The target is a YjcQ family protein from Coriobacteriales.

Target sequence: MSKDDYHVIVYQVLSYLYACLKAGDDPKDKELAAIALKAELNERYWHCILKILVDYGLVQGCTVVEADNSFPRVLGMEHAAITPTGIEYLTDNAFIAKAKRFLKDAKDIMPFI

Starting antibody Fv, numbered sequentially along each chain: VH: QVQLQQSGPELVRPGASVKMSCKASGYTFTDYDMHWVKQRPGQALEWIGMIYPAIGDTTLNQKFRGKATLNVDKSSNTAYMQLSSLTSEDSAVYYCARFYFKSHYWGQGTTLTVSS VL: DIQMTQSPASLSASVGETVTITCRASENIDVGLTWYQQKQGKSPQLLVYNAKRLKEGVPSRFSGSGSGTQFSLKINSLQPEDFGGYFCQHILSTPYTFGGGTKLEVK

The two are predicted to dock like this:
């Protein structure tokens, strides 16, 4: 439960994108895939989380594909960037507290801290 | 249950093109990428590419650009691969597959023989 | 592109022996490594996903290990049905390349 927790996954994605922003690097598909892989996320849940990040304005530069009778998929994460709203969300004390509840043995799923 | 049924064997001449099919059942065809893999006799598997059926977006191994073209027909839940300018090096078994870390489904393979 | 180097290419062993097959990735792939078994004339069959996770129904004599760039498949106490082909594949970024394969033959 803790490794696939919504707050943990969002923290890892936003932390990675923030690290990319600070370094002046584009995100890499393999680093994002590793987050989903290590947490053993089903593909629908992974894309649901990514779509939430886009819809709430935390991440920009990627594309949400919504096709008939399919779950949404987010494409173009190699062009994605965390927004100022995303940085505020990532550094919010209430969010950090929720993510930390599930992180006591989370070293393997949070490589960017 | 997930099934991937591939078209039958092909015998073609050098320089021709061939189109093979992979019909999917038992799942929502447009949710998942369809992969294509080549295996020459006694040789390793090679990843050819994949297609996202919902929009037809393709990703090809650079080795197969200009050789392979991937398409889908969403109405029939069928993926297609066309191979062009055939040579003896294209003689192989070709698999379609759907895989996501612990869920792996493979077609039975389509044997292509390119012969003069 | 990420290259997968698999060794040995060929391996002879007797029933009851323990063997180890290795794959090396040219760059870090975390746990994004899959092991397949392939019998002559058949489609590949999943053995191990995420480097260490056995597929349901695979005998416990199979085990995967490793992360990052170095990975191993170990087969304890070989059975007659274990002889055949073995391949690794990485699945983290395209192209999803395979190792060159290992042919496991009865001695």
């Amino acid at each position: 439960m803790s490794k696939d927790d919504y707050h943990v996954i969002v923290y890892q994605v936003l932390s990675y994108l923030y690290a990319c922003l600070k370094a002046g690097d584009d995100p890499k598909d393999k680093e994002l895939a590793a987050i989903a892989l290590k947490a053993e996320l089903n593909e629908r849940y992974w894309h649901c989380i990514l779509k939430i990040l886009v819809d709430y304005g935390l991440v920009q530069g990627c594309t949400v594909v919504e096709a008939d009778n399919s779950f949404p998929r987010v494409l173009g994460m190699e062009h994605a960037a965390i927004t100022p709203t995303g940085i505020e969300y990532l550094t919010d004390n209430a969010f950090i507290a929720k993510a930390k509840r599930f992180l006591k043995d989370a070293k393997d799923i949070m490589p960017f801290i | 249950q997930v099934q991937l049924q591939q078209s039958g064997p092909e015998l073609v001449r050098p320089g021709a093109s061939v189109k093979m099919s992979c019909k999917a059942s038992g799942y929502t065809f447009t949710d998942y990428d369809m992969h294509w893999v080549k295996q020459r006799p006694g040789q390793a598997l090679e990843w050819i590419g994949m297609i996202y059926p919902a929009i037809g977006d393709t990703t090809l191994n650079q080795k197969f650009r200009g050789k392979a073209t991937l398409n889908v027909d969403k109405s029939s839940n069928t993926a297609y691969m066309q191979l062009s300018s055939l040579t003896s090096e294209d003689s192989a078994v070709y698999y379609c597959a759907r895989f996501y870390f612990k869920s792996h489904y493979w077609g039975q393979g389509t044997t292509l023989t390119v012969s003069s | 592109d990420i290259q997968m180097t698999q060794s040995p290419a060929s391996l002879s062993a007797s029933v009851g022996e323990t063997v180890t097959i290795t794959c090396r990735a040219s760059e870090n792939i975390d746990v994004g490594l899959t092991w397949y078994q392939q019998k002559q004339g058949k489609s590949p069959q999943l053995l191990v996903y995420n480097a260490k996770r056995l597929k349901e129904g695979v005998p416990s004599r199979f085990s995967g290990s490793g992360s990052g760039t170095q990975f191993s498949l170990k087969i304890n106490s070989l059975q007659p049905e274990d002889f055949g082909g073995y391949f690794c594949q990485h699945i983290l970024s395209t192209p999803y390349t395979f190792g060159g394969g290992t042919k496991l033959e009865v001695k």

Nothing here has been assayed: all structures and all effects on binding are a model's predictions.

Given light-chain L92I, in CDR-L3, the model expects improved binding. Isoleucine lies against the same stretch of target helix as leucine did, at K30, A33 and A34, and light-chain V31 gains a contact with target K38. Branching closer to the backbone may suit the shallow surface formed by two alanines. This variant becomes the parent, the design on which further substitutions are made.

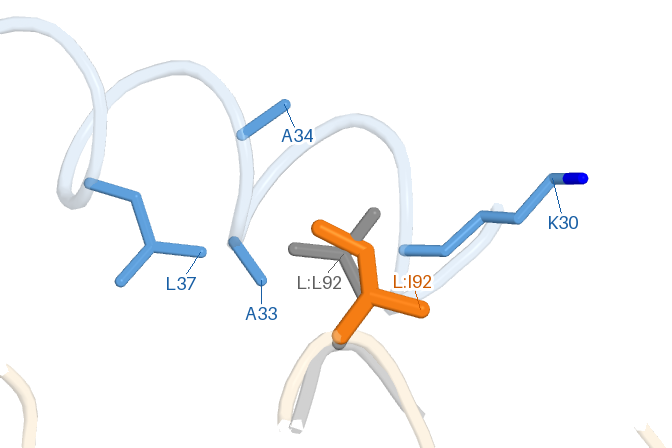
Light-chain L92I beside target K30, A33, A34 and L37, with the old side chain in gray, the new one in orange and the target's residues in blue. Dashes in these pictures mark polar contacts in a single prediction; some don't hold up in repeat predictions, and the text doesn't count them.

Once light-chain D30N and V31F are introduced in CDR-L1, the Fv is predicted to become a much weaker binder. In the parent, light-chain D30 touches target A34 and forms a salt bridge with K38, while light-chain V31 rests on target L37 and K38. The variant cannot be placed reliably on the target. Lost charge, added bulk or both could be responsible.

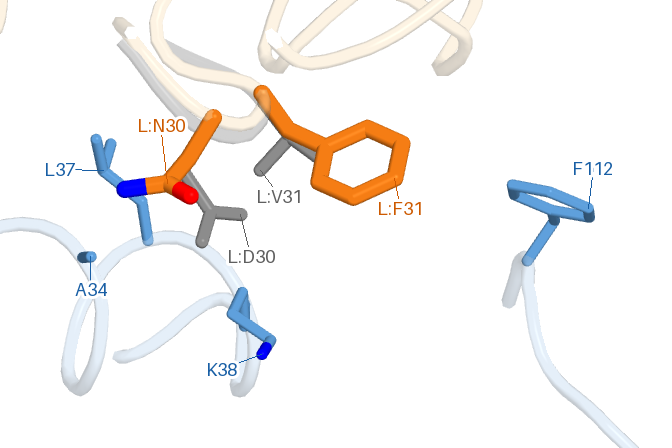
Light-chain D30N and V31F overlaid on the parent's pose, near target A34, L37, K38 and F112.

The variant with light-chain G32V and I92T shows far poorer predicted binding, and the model finds no convincing pose for it. Light-chain G32, in CDR-L1, only grazes target L37, and there may be no room for a valine. Threonine keeps the branching of isoleucine but offers less nonpolar surface to target A33 and A34. The two effects cannot be separated.

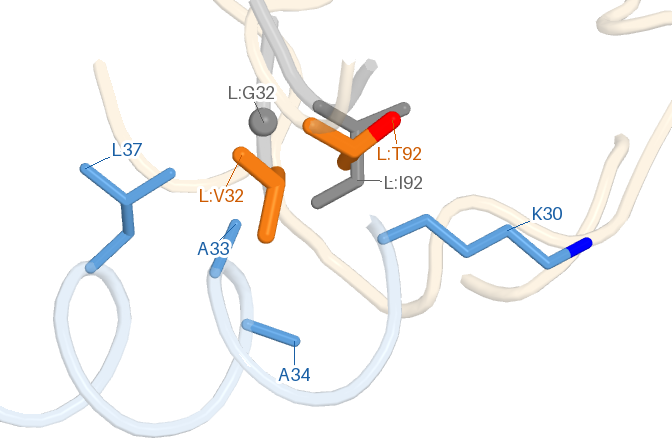
Light-chain G32V and I92T with target K30, A33, A34 and L37.

For the heavy-chain D33Y variant, in CDR-H1, computed affinity falls sharply relative to the parent. The aspartate forms a salt bridge with target R73, although it also sits near the like charge of target E43. Tyrosine removes both interactions and packs against R73 instead. Across the interface, light-chain N28 loses its backbone hydrogen bond to target K30, and light-chain V31 loses target K38. In this setting, the ring apparently does not make up for what is lost.

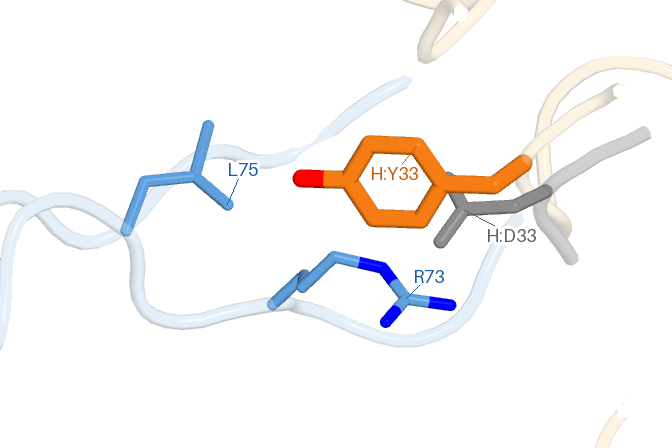
Heavy-chain D33Y with target R73 and L75.

Given heavy-chain Y52D and light-chain E27I, the model expects greatly diminished binding. The tyrosine, in CDR-H2, lies against R73 on a target strand, and the glutamate, in CDR-L1, pairs with target K30. Removing a packing surface and a salt bridge at opposite ends of the site leaves the binding mode uncertain, and either loss may contribute.

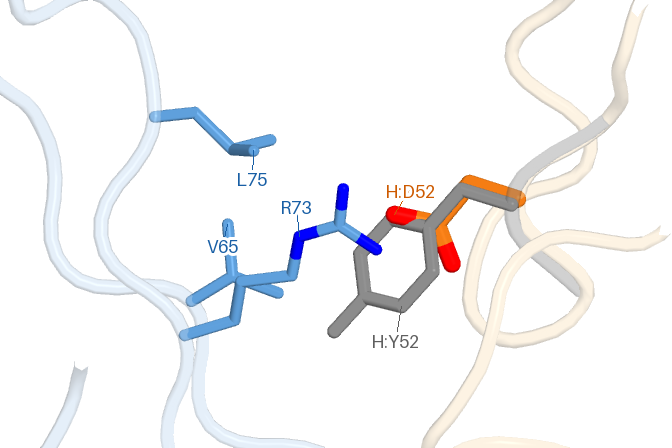
Heavy-chain Y52D overlaid on the parent's pose, near target V65, R73 and L75.

Once light-chain D30E is introduced, the Fv becomes a weaker binder in the model. Glutamate keeps the packing on target A34 and K38 and the salt bridge with K38, but its extra length brings it near target E31. Repulsion between the two acids is a likely cost, so even a substitution that conserves charge needs the right reach.

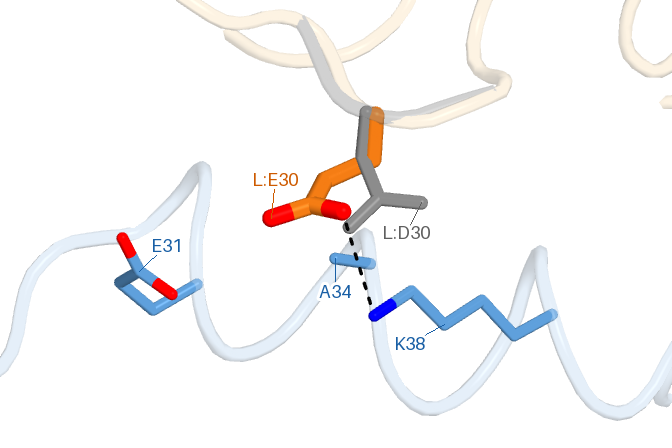
Light-chain D30E with target E31, A34 and K38.

The heavy-chain H104S variant shows better predicted binding. Neither histidine nor serine at this CDR-H3 position makes a lasting contact with the target, so the contacts do not explain the gain. An indirect effect on the shape of the loop is possible. The variant becomes the parent, now carrying light-chain L92I and heavy-chain H104S.

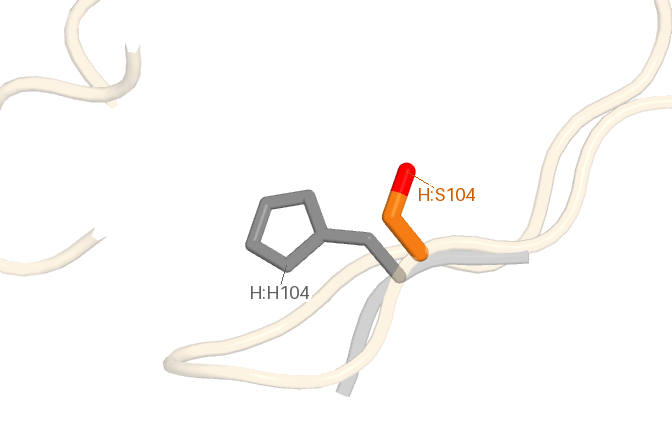
Heavy-chain H104S, with no target residue near enough to be drawn.

For the variant with heavy-chain Y52S and light-chain D30L, predicted affinity drops steeply, and no dependable pose emerges. Serine is too small to cover target V65, R73 and L75 as the parent's tyrosine does, and leucine cannot form a salt bridge with target K38. Both are plausible causes, and their shares are unknown.

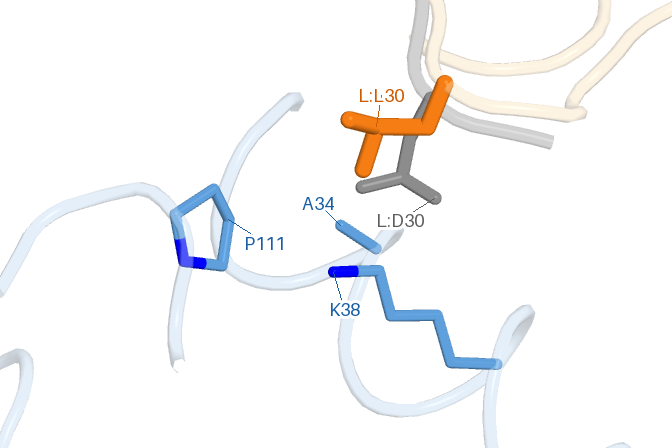
Light-chain D30L with target A34, K38 and P111.

Given light-chain I92L, which restores the starting residue, the model expects diminished binding. Leucine still meets target K30, A33 and A34, but light-chain V31 loses target K38, and heavy-chain T30 loses a hydrogen bond to target S70. The K38 contact arrived with isoleucine and leaves with it, suggesting that the shape at this position influences how neighboring CDR-L1 sits on the helix.

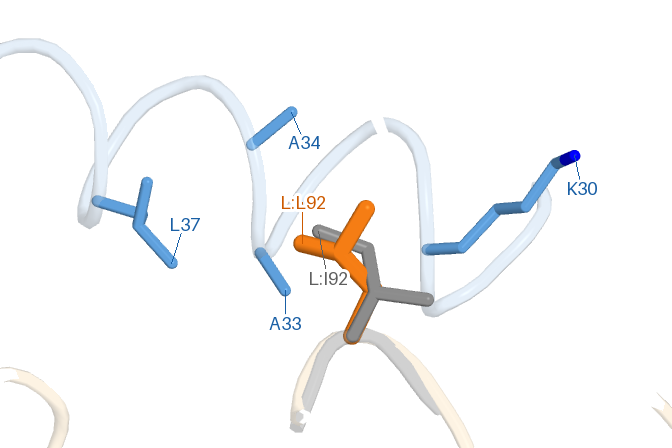
Light-chain I92L with target K30, A33, A34 and L37.

Once heavy-chain D31R and light-chain G32T are introduced, the Fv is expected to become a far weaker binder. Heavy-chain D31, in CDR-H1, packs against target F71 and hydrogen-bonds to its backbone, while its own backbone bonds to target R73. The variant has no trustworthy pose. A long, positive arginine may disrupt that arrangement, or threonine may crowd target L37 where glycine fits.

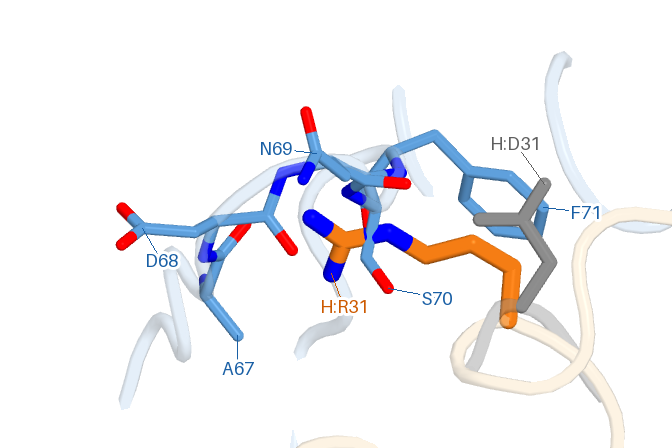
Heavy-chain D31R overlaid on the parent's pose, beside the target loop from A67 to F71.

The heavy-chain Y52E variant shows poorer modelled binding. Glutamate gains a salt bridge with target R73 but gives up the tyrosine's packing on V65, R73 and L75. CDR-H1 also changes partners: heavy-chain T30 trades a hydrogen bond to target S70 for bonds to N69 and R73, and heavy-chain D31 pairs with target R44. Meanwhile, heavy-chain D31 loses its hydrogen bond to target F71, and heavy-chain Y32 loses its packing there. Covering the largely nonpolar strand surface seems to be worth more than the new charge pairs.

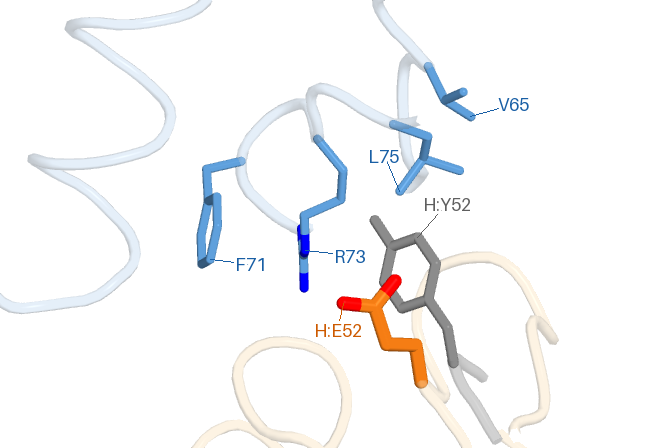
Heavy-chain Y52E with target V65, F71, R73 and L75.

For the variant with heavy-chain D31Y and light-chain I92F, computed affinity falls a long way, and the model cannot settle on a pose. One ring replaces the aspartate that bonds to the backbone of target F71, and the other replaces the compact isoleucine against target K30, A33 and A34. Either could be too bulky for its site.

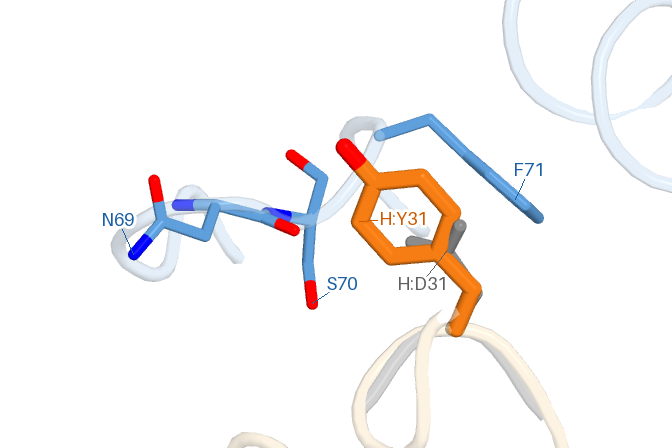
Heavy-chain D31Y overlaid on the parent's pose, near target N69, S70 and F71.

Given light-chain V31Y, the model expects severely diminished binding. Although larger than valine, tyrosine only brushes target L37 and K38. Light-chain I91 also loses target L37, while heavy-chain Y32 and F101 lose target F71 and E40, respectively, and F101 picks up target A36. The ring probably cannot fit close to the helix and unsettles the surrounding interface.

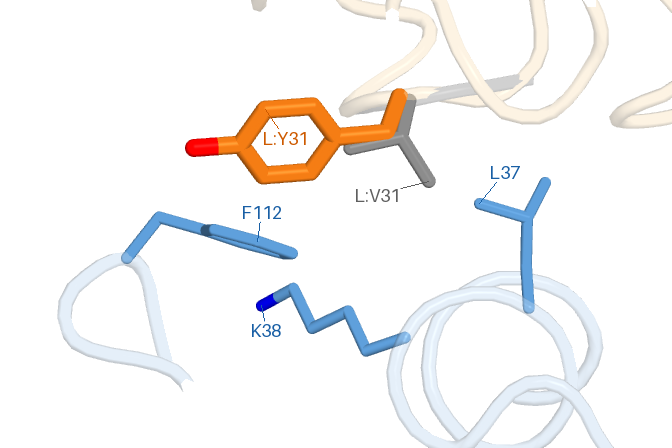
Light-chain V31Y with target L37, K38 and F112.

Once heavy-chain D33Y and light-chain I91L are introduced, the Fv is predicted to become a much weaker binder. The tyrosine again replaces the salt bridge to target R73 with packing. In CDR-L3, leucine scarcely reaches target L37, which isoleucine packs against, and light-chain V31 loses both target L37 and K38. Heavy-chain T30 shifts its hydrogen bond from target S70 to the backbone of N69. The looser hold on the helix may matter, but D33Y fares badly alone, so I91L cannot be singled out.

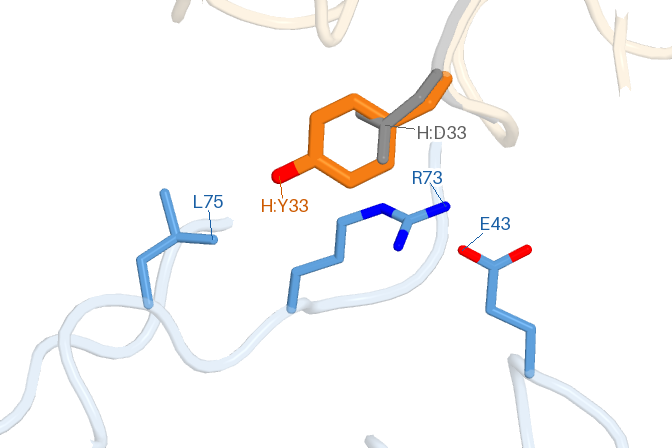
Heavy-chain D33Y with target E43, R73 and L75.

The light-chain I92W variant shows far poorer predicted binding, with no reliable placement on the target. Isoleucine fits against target K30, A33 and A34, and the much larger indole probably cannot be accommodated so close to the helix. This single substitution supports a size limit at the position.

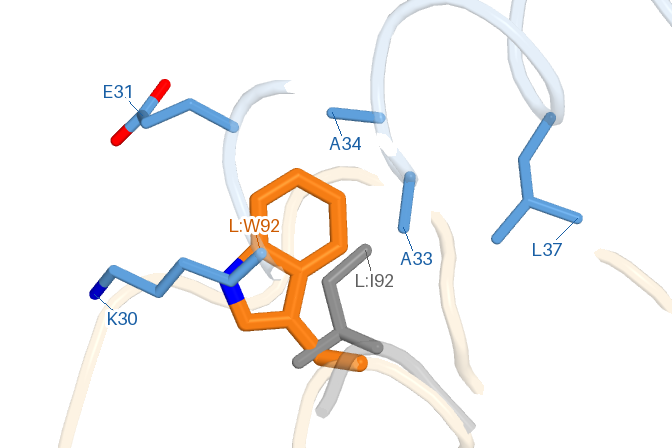
Light-chain I92W overlaid on the parent's pose, near target K30, E31, A33, A34 and L37.

For the variant with heavy-chain D31F and F101S, modelled affinity falls. The new phenylalanine spreads over target E43, R44, H47, F71 and R73, but the hydrogen bonds made by the aspartate disappear. In CDR-H3, serine gives up the old ring's packing on target L37 and E40, keeping only a glancing contact with L37. Light-chain R53 gains packing on target E40, while heavy-chain T30 loses a bond to target S70 and heavy-chain Y32 loses target F71. Broader contact at one position evidently does not offset the combined losses.

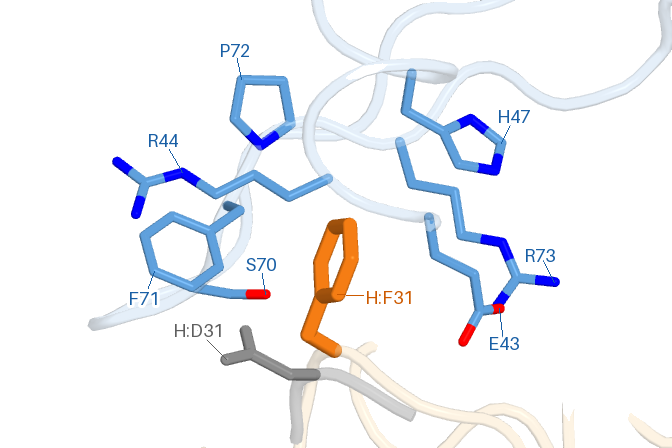
Heavy-chain D31F with target E43, R44, H47, S70, F71, P72 and R73.

Given heavy-chain D33Y and light-chain V31P, the model expects improved binding. The tyrosine packs on target R73 as before, giving up the salt bridge and removing the like charge near target E43. Proline keeps the valine's contacts with target L37 and K38 and adds A34, which light-chain D30 no longer touches. Heavy-chain D31 gains packing on target S70 as heavy-chain T30 loses its hydrogen bonds there. Both other D33Y variants lose the contact between light-chain position 31 and target K38, so a compact, rigid proline may help by keeping CDR-L1 seated. V31P is not tested alone, however, and the gain belongs to the pair. Both substitutions are kept.

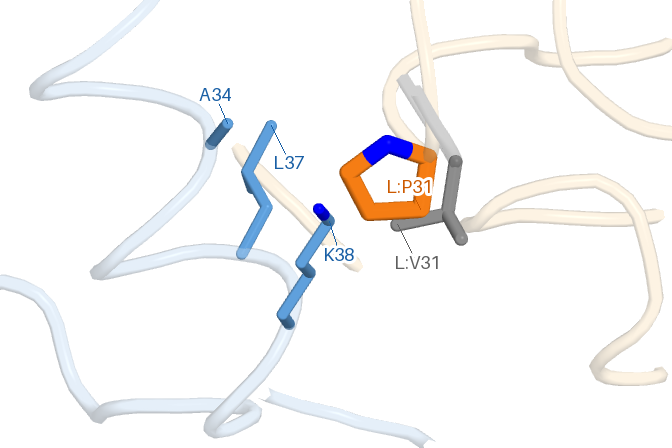
Light-chain V31P with target A34, L37 and K38.

The best design overall carries heavy-chain D33Y and H104S with light-chain V31P and L92I. It is predicted to bind far better than the starting Fv, and its interface is modelled with confidence.

Final sequence: VH: QVQLQQSGPELVRPGASVKMSCKASGYTFTDYYMHWVKQRPGQALEWIGMIYPAIGDTTLNQKFRGKATLNVDKSSNTAYMQLSSLTSEDSAVYYCARFYFKSSYWGQGTTLTVSS VL: DIQMTQSPASLSASVGETVTITCRASENIDPGLTWYQQKQGKSPQLLVYNAKRLKEGVPSRFSGSGSGTQFSLKINSLQPEDFGGYFCQHIISTPYTFGGGTKLEVK

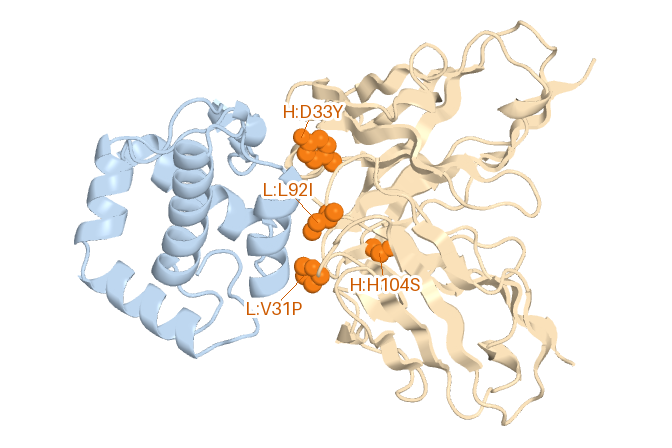
The whole final complex, with the target in pale blue, the binder in pale orange and the side chains that differ from the start as orange spheres.

The predictions favor compact, nonpolar side chains against the target helix that carries K30, A33, A34, L37 and K38. Isoleucine is preferred to leucine at light-chain 92, and the best design has proline at light-chain 31, with light-chain I91, light-chain N50 and heavy-chain Y100 and F101 also gathered around target L37. Large rings at light-chain 31 or 92 are best avoided. Light-chain G32 is worth keeping, though its replacements are tested only in pairs. Around this patch, light-chain E27 pairs with target K30 and light-chain R53 with target E40, while at light-chain 30 the shorter aspartate is favored over a glutamate that approaches target E31.

On the target's strands and adjoining loop, the predictions favor tyrosine at heavy-chain 52, covering target V65 and R73, over a new salt bridge. They also favor retaining heavy-chain D31, with its hydrogen bonds to target F71 and R73, although it too is changed only in pairs. Serine is preferred to histidine at heavy-chain 104, without direct contact. Tyrosine at heavy-chain 33 is favored only in the company of light-chain P31, so those two substitutions are best carried together.